# Interface mutations in a minibinder against a PEP-CTERM protein

The starting design was a 94-residue minibinder that lay in an extended pose along its target, a PEP-CTERM protein-sorting domain-containing protein from Planctomycetota.

Target sequence: MKQLFIAALASLIWLGQTSQSQAEVVIDYSNDGGFFTSNTTAKAALEAAVSDINAVIDFVNIGAITNDVTSGVDGSSFANFDFGYSYTHPSAGTMQTINDTTLGAGEIKIFVGARNLAPPTLGQGGPGGVGFGASSSSTSAASLQAAVNNAMSNEQHSRGGGPTMNTASGSLGSASYSFDFGPTVGNLWFDSVDTSWHFDHTTPVASGTSDFYTVALHETLHAIGFGGSATWNDLTSGTAWLGTEANLINNGTGIGLIDVGGAHITDGTMSLTIADGTMQEAVMDPSITDGTRKYLTELDVAFLRDLNYITVTAVPEPSTFATFMVLVSGGVCIRRRRSTI

Starting binder: SEEEITVTAVIDGESVDLSFLVDKEALEKGEEVIYEQTFEHDGKTYTARVSVKILKTGKEAQVVAELLEVSLNGKTVYIQSFTPNYYFPIKNKK

Backbone model:
């Protein structure tokens, strides 16, 4: 009786937890070189930018990657296949490799820091690298290399996509392997020298300063595959975008929608902000003007849909918040952000 | 100057870390250098081949190391590859 009651109560608690999304972009500060520890206002701005991205993306179907993703054994033979990732140390600028490792379900981990960047660069960001190792008791060097190349090719097409974009499978000696791939890690960093930053995301951007929130928002989008994934590359043709979702938002056309650098929306491209429908330059055009803040636009989010992210619209609770907002403001407040209770 | 670089191999299901000293100035000429190093694991002597090069992004340079293969008595027993990293800027527009 007590054991059945405890099991039932644990199930109810678990259901309550699963109603709150735990899937998200997650910031790793371990390599920040003390930048965010010594500047909690900058940290708050970065976390606000990440929170705004997490509010528009549904990560719930992103599977975990284990270090033995799939390997096979047949009696007298073995095949081992391991997963790893790489990133740029966001404060030191050195490549880091993590081999024979895992990634948790529902997460994209982003390593953050600060570095001395050449003007006019305010920040940099992008997805991490992925790696695979292979060994077998009974196969050739050529077969090992072919298995690794197959896994890498399929993983490169999953970056910036939904939870299961590609499957790599095959033989390694007398064993077989199979992987399902998803997003991995990212990295980003901010200029630590000679940029006049506006750190406080809760106040208007001071004249002659660069908004830290906007740069954080921009670089976090790069870190999750905007501008730099195999899926992104498949959907670009010179300065044309081939993705249906962004093209629909851009008056049905992708002609000239990508800048000449190939990693950004063309400079000056306008869209409506998600929060309140204000006309604004897209976050993911290549620059920001002093004294300006950008919020996520419909166009920025449509690009994420073309990268196979599932996106959501924030919705207030119908009975409580909808009634309150109509009575107080005539509806303007409910467009800004999804209320969580 | 010399810099210590670490790569990891998986031998018989166990992770083995390998360290190399590299001359960062020699690499700044844009040259890939292949290092070969022996190591002991479970009483066997292995040979690792590691590619080391400089990747330049903007005015910064980073040392990139990739374990290519591990051999035992001239036979390849482990192969590894990594994709490159890239990253993209946002710029101030006055």
């Amino acid at each position: 009786m007590k054991q059945l009651f405890i099991a039932a109560l644990a199930s109810l608690i678990w259901l309550g937890q699963t109603s709150q999304s735990q899937a998200e972009v997650v910031i790793d500060y371990s390599n920040d070189g003390g930048f965010f520890t010594s500047n909690t206002t900058a940290k708050a701005a970065l976390e606000a930018a990440v929170s705004d991205i997490n509010a528009v993306i549904d990560f719930v179907n992103i599977g975990a990657i284990t270090n033995d993703v799939t390997s096979g054994v047949d009696g007298s033979s073995f095949a081992n296949f391991d997963f790893g990732y790489s990133y740029t140390h966001p404060s030191a600028g050195t490549m880091q490799t993590i081999n024979d490792t895992t990634l948790g379900a529902g997460e994209i981990k982003i390593f953050v820091g600060a570095r001395n960047l050449a003007p006019p660069t305010l920040g940099q960001g992008g997805p991490g690298g992925v790696g695979f190792g292979a060994s077998s008791s009974s196969t050739s060097a050529a077969s090992l290399q072919a298995a690794v190349n197959n896994a890498m090719s399929n993983e490169q097409h999953s970056r910036g996509g939904g939870p299961t974009m590609n499957t790599a499978s095959g033989s390694l000696g007398s064993a077989s392997y199979s992987f399902d791939f998803g997003p991995t890690v990212g990295n980003l960093w901010f200029d630590s020298v000679d940029t006049s930053w506006h750190f406080d995301h809760t106040t208007p951007v001071a004249s002659g300063t660069s908004d830290f929130y906007t740069v954080a928002l921009h670089e976090t989008l790069h870190a999750i595959g905007f501008g730099g994934s195999a899926t992104w590359n498949d959907l670009t043709s010179g300065t044309a975008w081939l993705g249906t979702e962004a093209n629909l938002i851009n008056n049905g056309t992708g002609i000239g929608l990508i800048d000449v650098g190939g990693a950004h929306i063309t400079d000056g491209t306008m869209s409506l902000t998600i929060a309140d429908g204000t006309m604004q330059e897209a976050v993911m055009d290549p620059s920001i003007t002093d004294g300006t803040r950008k919020y996520l636009t419909e166009l920025d989010v449509a690009f994420l849909r073309d990268l196979n992210y599932i996106t959501v619209t924030a919705v207030p609770e119908p009975s409580t918040f909808a009634t309150f907002m109509v009575l107080v403001s005539g509806g303007v407040c409910i467009r800004r952000r999804r209320s969580t209770i | 100057s010399e810099e210590e670089i670490t790569v990891t191999a998986v031998i018989d299901g166990e992770s083995v870390d390998l360290s190399f000293l590299v001359d960062k100035e020699a690499l700044e000429k844009g040259e890939e250098v292949i290092y070969e190093q022996t190591f002991e694991h479970d009483g066997k002597t292995y040979t690792a081949r590691v590619s080391v090069k400089i990747l330049k992004t903007g005015k910064e340079a980073q040392v990139v190391a990739e374990l290519l293969e591990v051999s035992l008595n001239g036979k390849t027993v482990y192969i590894q590859s990594f994709t490159p990293n890239y990253y993209f800027p946002i710029k101030n527009k006055k």

Binder residues 79–83 paired backbone to backbone with the target strand spanning V130 to A134. The binder's tail continued along target P120–G125, setting F88 and I90 against a target helix. All complexes were modeled, and every binding outcome is a prediction drawn from them, not a measurement. Each variant was compared with the template, the best design up to that point.

## E60R + S81E + Y87R

E60 formed a salt bridge with target R115, S81 lay against target M152, and binder Y87 touched target Q124, G125 and W189. The variant was predicted to diminish binding. It gave no reliable pose, so the loss could not be traced to a particular new charge.

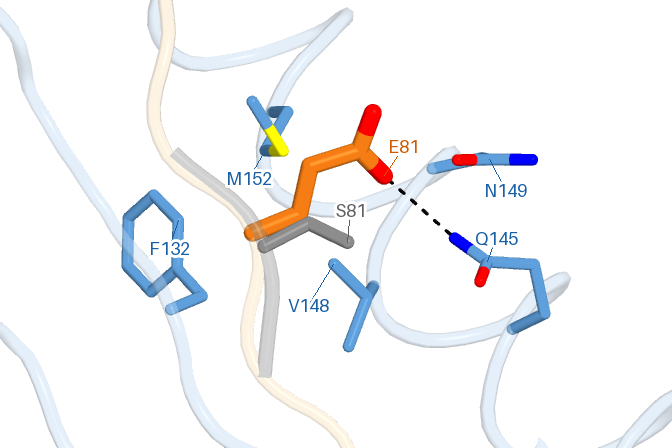
S81E near target F132, Q145 and M152, with the old side chain gray, the new one orange and target residues blue. Each close-up shows one of several predicted models, with close polar atoms joined by dashes; the text goes by what most predictions agree on, which may be fewer bonds.

## Y78A + K93N

Y78 hydrogen-bonded to target D82, and K93 formed a salt bridge with target D267. Predicted binding stayed about the same, and the template was kept. Both interactions disappeared, but N93 retained its backbone bond to target I288, and V77 gained one to target S136, which may have compensated.

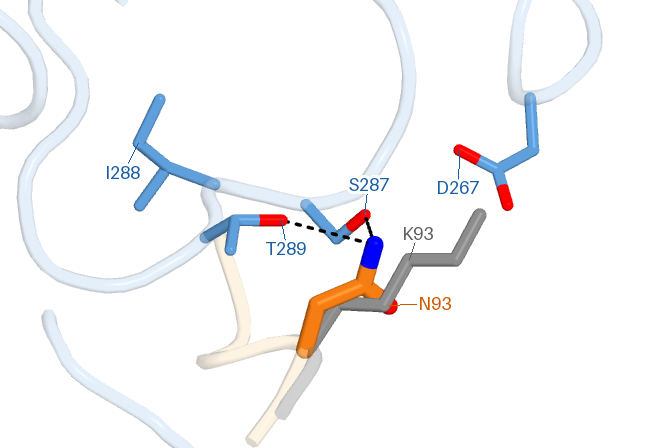
K93N beside target D267, S287 and I288.

## I79M + Y86N + P89N

I79 paired with target A134 and nestled against target A141, L144 and Q145. Y86 grazed the target, and the P89 backbone bonded to target H264. Together, the mutations were predicted to diminish binding. N89 kept its bond and N86 made no stable contact, while M79 exchanged its strand pairing and helix contacts for target Y177, a plausible source of the loss.

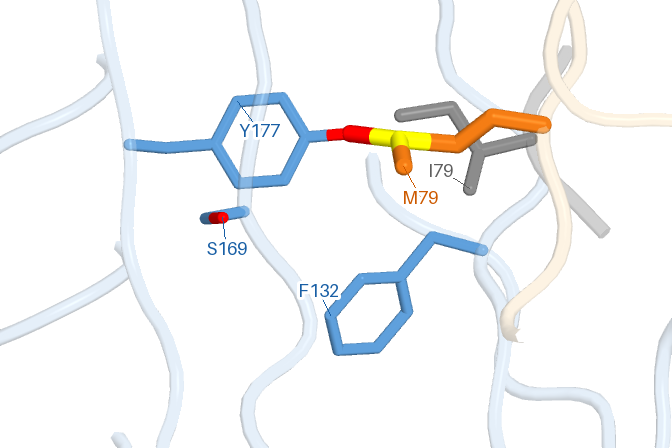
I79M near target F132, S169 and Y177, with the old binder overlaid on the new pose.

## K75S + I79Q + T83H

K75 brushed target T139, I79 met the target helix around L144, and T83 touched target M152 and Q156 while hydrogen-bonding to target R159. The prediction was for diminished binding. Q79 and H83 stayed strand-paired, but their side chains now met target Y177 and T167, respectively. Polar bulk may have fitted poorly against the helical surface.

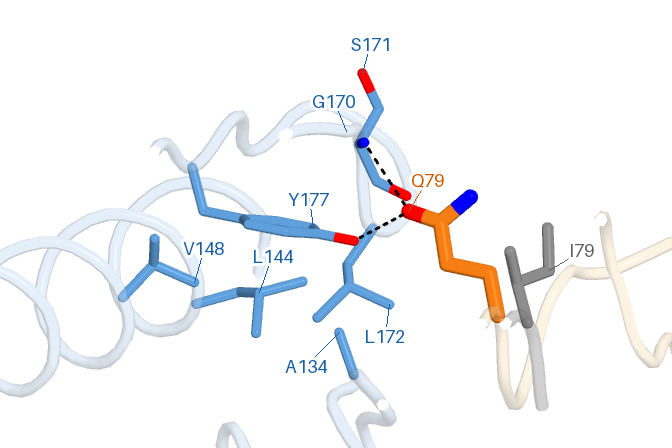
I79Q among target A134, L144, S171 and Y177.

## V77R + Y86L + F88A

V77 and Y86 made only glancing contacts, whereas F88 rested against target H222, G227, G228 and A263. This combination was predicted to diminish binding sharply. No dependable pose emerged. Alanine probably left the F88 site underfilled, although the other mutations could have contributed.

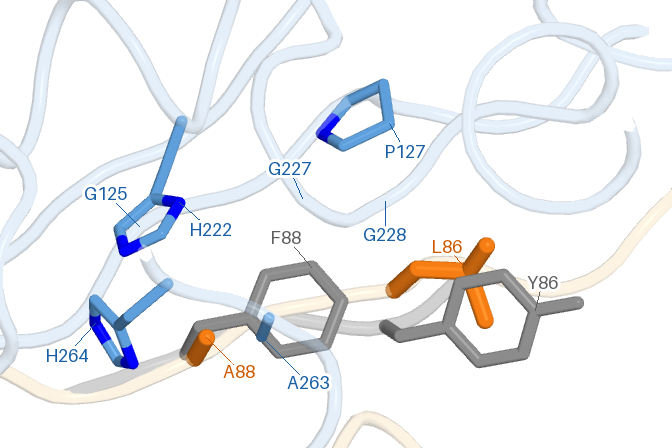
F88A and Y86L near target P127, H222, G228 and A263.

## K75R + F88E + N92V

K75 sat at the interface edge, F88 occupied the site by target H222, and N92 hydrogen-bonded to target D290. Binding was predicted to be essentially unchanged. E88 still reached target H222 and A263, V92 touched target P120 and L122, and R75 bonded to the backbone of target S136 and S137. Glutamate's methylenes may have partly replaced the ring, or gains elsewhere may have masked a cost.

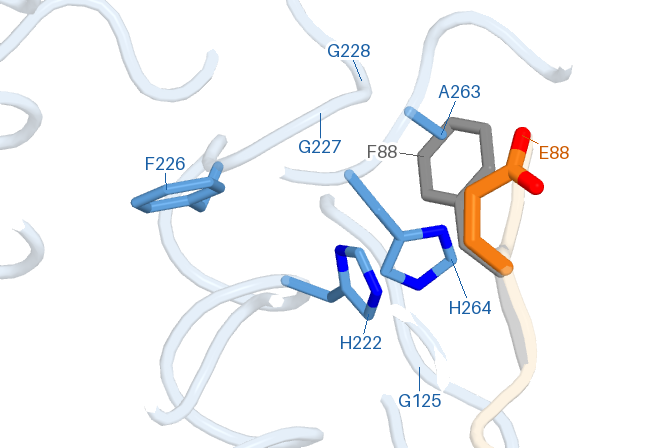
F88E beside target G125, H222 and A263.

## K59L + V64L + S81D

K59 had no lasting target contact, V64 touched target M95, and S81 paired with target F132 beside M152. The variant left predicted binding about level. L59 reached target T121, while L64 and D81 preserved the earlier contacts. Position 81 paired through its backbone, which may explain its tolerance.

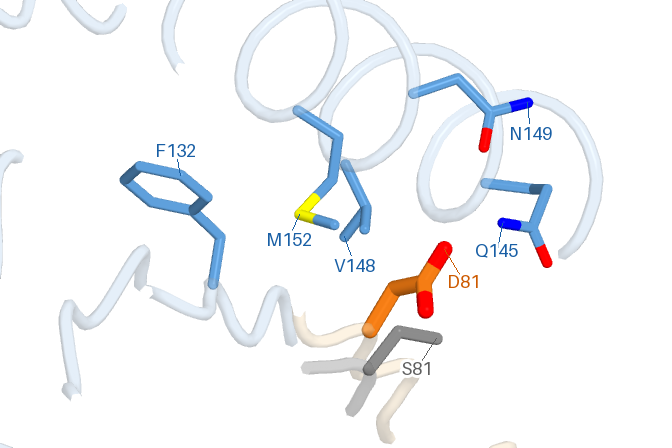
S81D near target F132, Q145 and M152.

## Q80I + F88S + K93I

Q80 hydrogen-bonded to target N99, F88 lay between target H222 and A263, and K93 paired with the charge of target D267. These mutations were predicted to diminish binding. That hydrogen bond and salt bridge were lost, and S88 no longer reached target G227, G228 or A263. Since an earlier variant had tolerated losing the bridge, the short serine was a likelier cause, though it was not isolated.

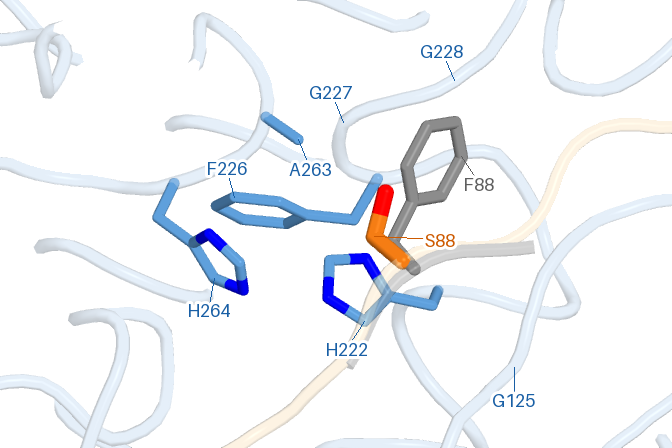
F88S with target H222, G227, G228 and A263.

## V10A + F88Y

V10 leaned on target D82 and D100, and the F88 ring lay against target H222, G227 and G228. The pair was predicted to diminish binding. Y88 kept the ring's contacts, but A10 lost touch with the target and T8 left target N99. The contacts thus pointed to the binder's first strand, without excluding a cost from the added hydroxyl.

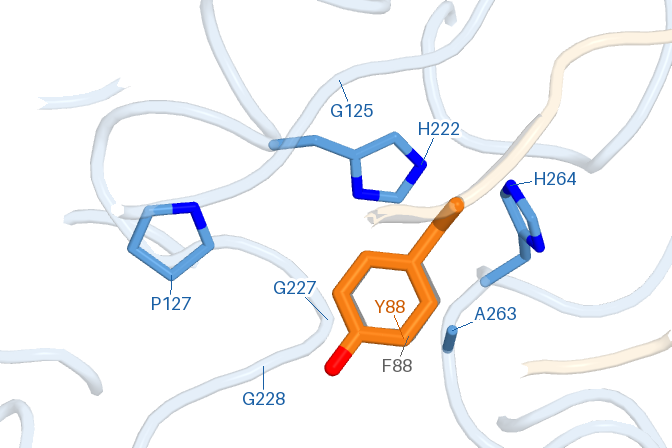
F88Y among target H222, G227, G228 and A263.

## T6Y + S81Q

T6 skimmed target T97, and S81 sat against target F132 and M152. No appreciable change in binding was predicted. Y6 remained peripheral and Q81 kept serine's contacts, so the added bulk apparently found little to engage.

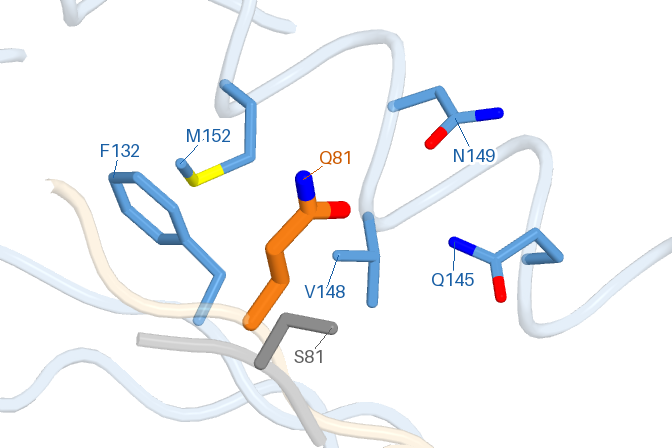
S81Q near target F132, V148 and M152.

## K59R + Q62N + T76Y

K59 lacked a stable partner, Q62 hydrogen-bonded to target T88, and T76 touched target A141. Modeling predicted diminished binding. The binder could not be placed reliably, so crowding by tyrosine and the shorter reach of asparagine remained only possible explanations.

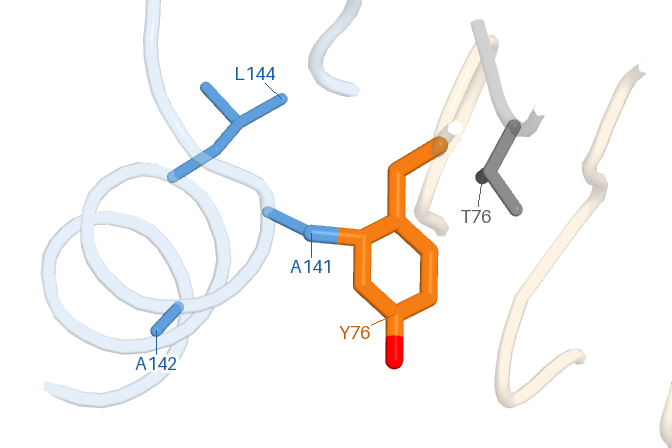
T76Y beside target A141, A142 and L144.

## F82E + N85K

F82 covered a patch of target sheet including G84, S86, T97, N99 and G131, while binder N85 touched target Y87 and G128. The two mutations were predicted to diminish binding, and no trustworthy pose resulted. Glutamate may have been unwelcome on a face that also carried target D82 and D100, but its effect could not be separated from lysine's.

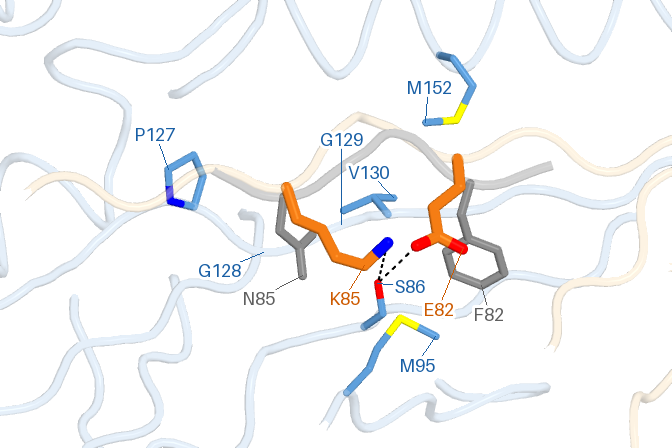
F82E and N85K near target S86, M95, G128 and V130.

## T76W + F82L + N92D

T76 met target A141, F82 spanned the target sheet, and N92 bonded to target D290. This set was predicted to diminish binding. The pose was too uncertain to supply contacts. Repulsion between D92 and target D290 was plausible, as was a poor fit of tryptophan or leucine.

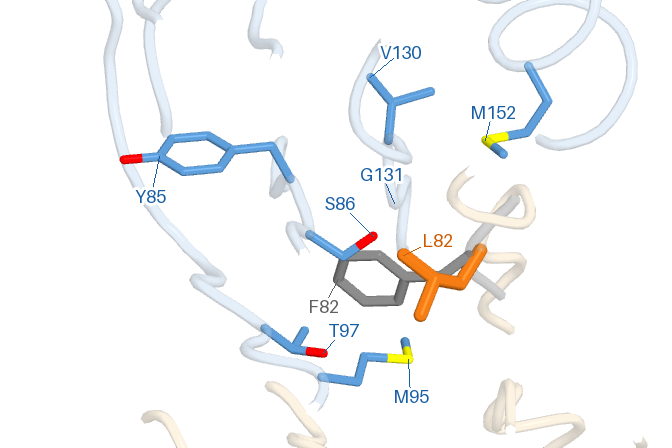
F82L against target Y85, S86, T97 and G131.

## F82R + K91N

F82 lay across the sheet around target N99 and G131, and K91 touched target P120 while its backbone paired with target P286 and I288. The variant was predicted to boost binding and became the template. R82 hydrogen-bonded to target N99 and the backbone of target Y85. N91 kept its pairing and added a bond to target T121, and T8 replaced Q80 in bonding to target N99. Arginine's reach and donor groups probably suited the sheet's polar atoms, although either mutation could have carried the gain.

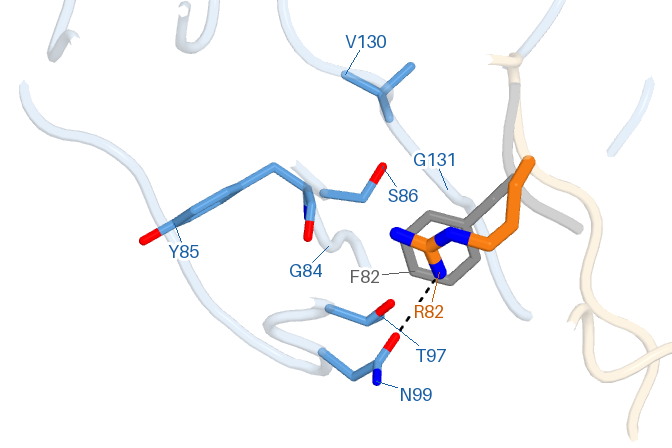
F82R with target Y85, N99 and G131.

## I5V + T83I + N92K

I5 made no regular target contact. T83 touched target V130 and M152 and bonded to target R159, and N92 bonded to target D290. Predicted to boost binding further, all three mutations were carried forward. I83 gave up threonine's side-chain hydrogen bonds but stayed strand-paired and contacted target V130, M152 and Q156. K92 formed a salt bridge with target D290, while E60 lost its bridge to target R115. Better nonpolar fit and charge complementarity were the likely contributors.

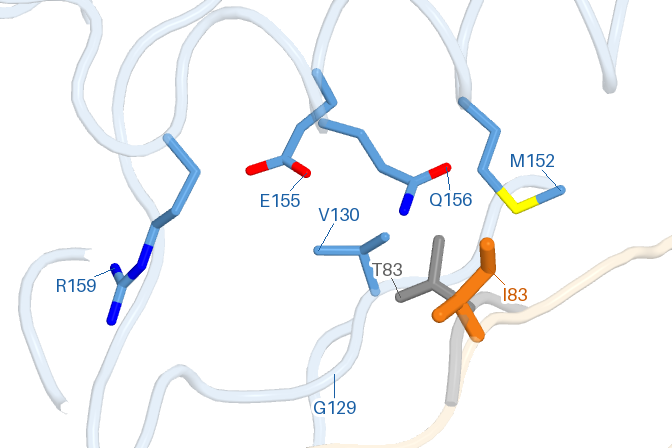
T83I among target V130, M152, Q156 and R159.

## I54Q + N85A + Y87S

I54 had no consistent target partner. In this template, N85 hydrogen-bonded to target T88 and N187, and binder Y87 rested on target Q124, G125 and W189. The mutations were predicted to boost binding and were retained. A85 lost those bonds but kept its nonpolar contacts, and S87 added a hydrogen bond to target Q124. Y86 now engaged target P127 and G228, and S81 bonded to target Q145. Smaller side chains may have let the loop settle closer.

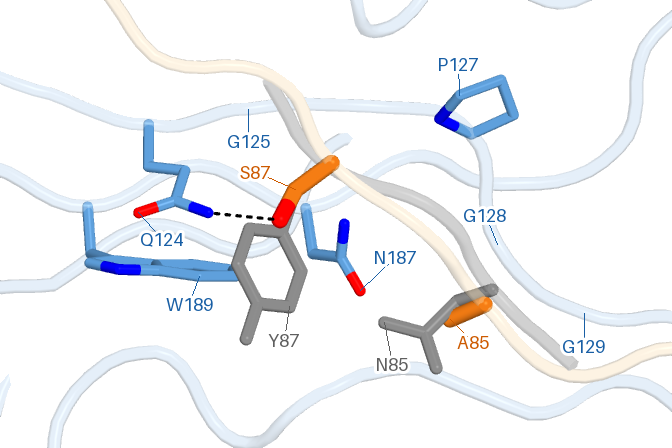
N85A and Y87S near target Q124, G128, N187 and W189.

## The final design and what the target favors

The best design combined I5V + I54Q + F82R + T83I + N85A + Y87S + K91N + K92's parent change, N92K. These mutations were predicted to boost binding greatly over the start, and the interface was modeled with confidence.

Final binder: SEEEVTVTAVIDGESVDLSFLVDKEALEKGEEVIYEQTFEHDGKTYTARVSVKQLKTGKEAQVVAELLEVSLNGKTVYIQSRIPAYSFPINKKK

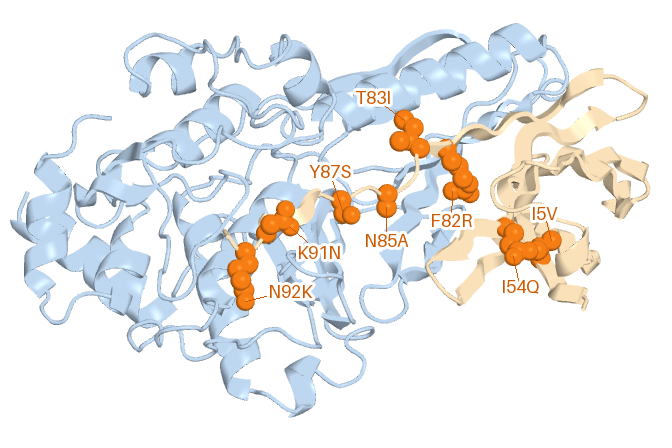
The final complex, with the target pale blue, the binder pale orange and side chains that differ from the start as orange spheres.

The predictions favored a binder that paired its backbone with the target through positions 79, 81 and 83 and along the tail. Nonpolar anchors supported that pairing: I79 against target L144, I83 against target M152, F88 beside target H222, and the unmutated I90 by target V215 and H218. Around them, the favored choices were a long hydrogen-bond donor at 82, small residues at 85 and 87, asparagine at 91, and a positive charge at 92 facing target D290. Position 81 accepted aspartate or glutamine.

The predictions argued against methionine or glutamine at 79, alanine at 10, aromatics at 76, glutamate or leucine at 82, histidine at 83, long basic residues at 85 or 87, and aspartate at 92. At 88, alanine, serine and tyrosine appeared in poorer variants, whereas glutamate appeared in a neutral one. Because every variant combined mutations, each single-position preference remained an inference.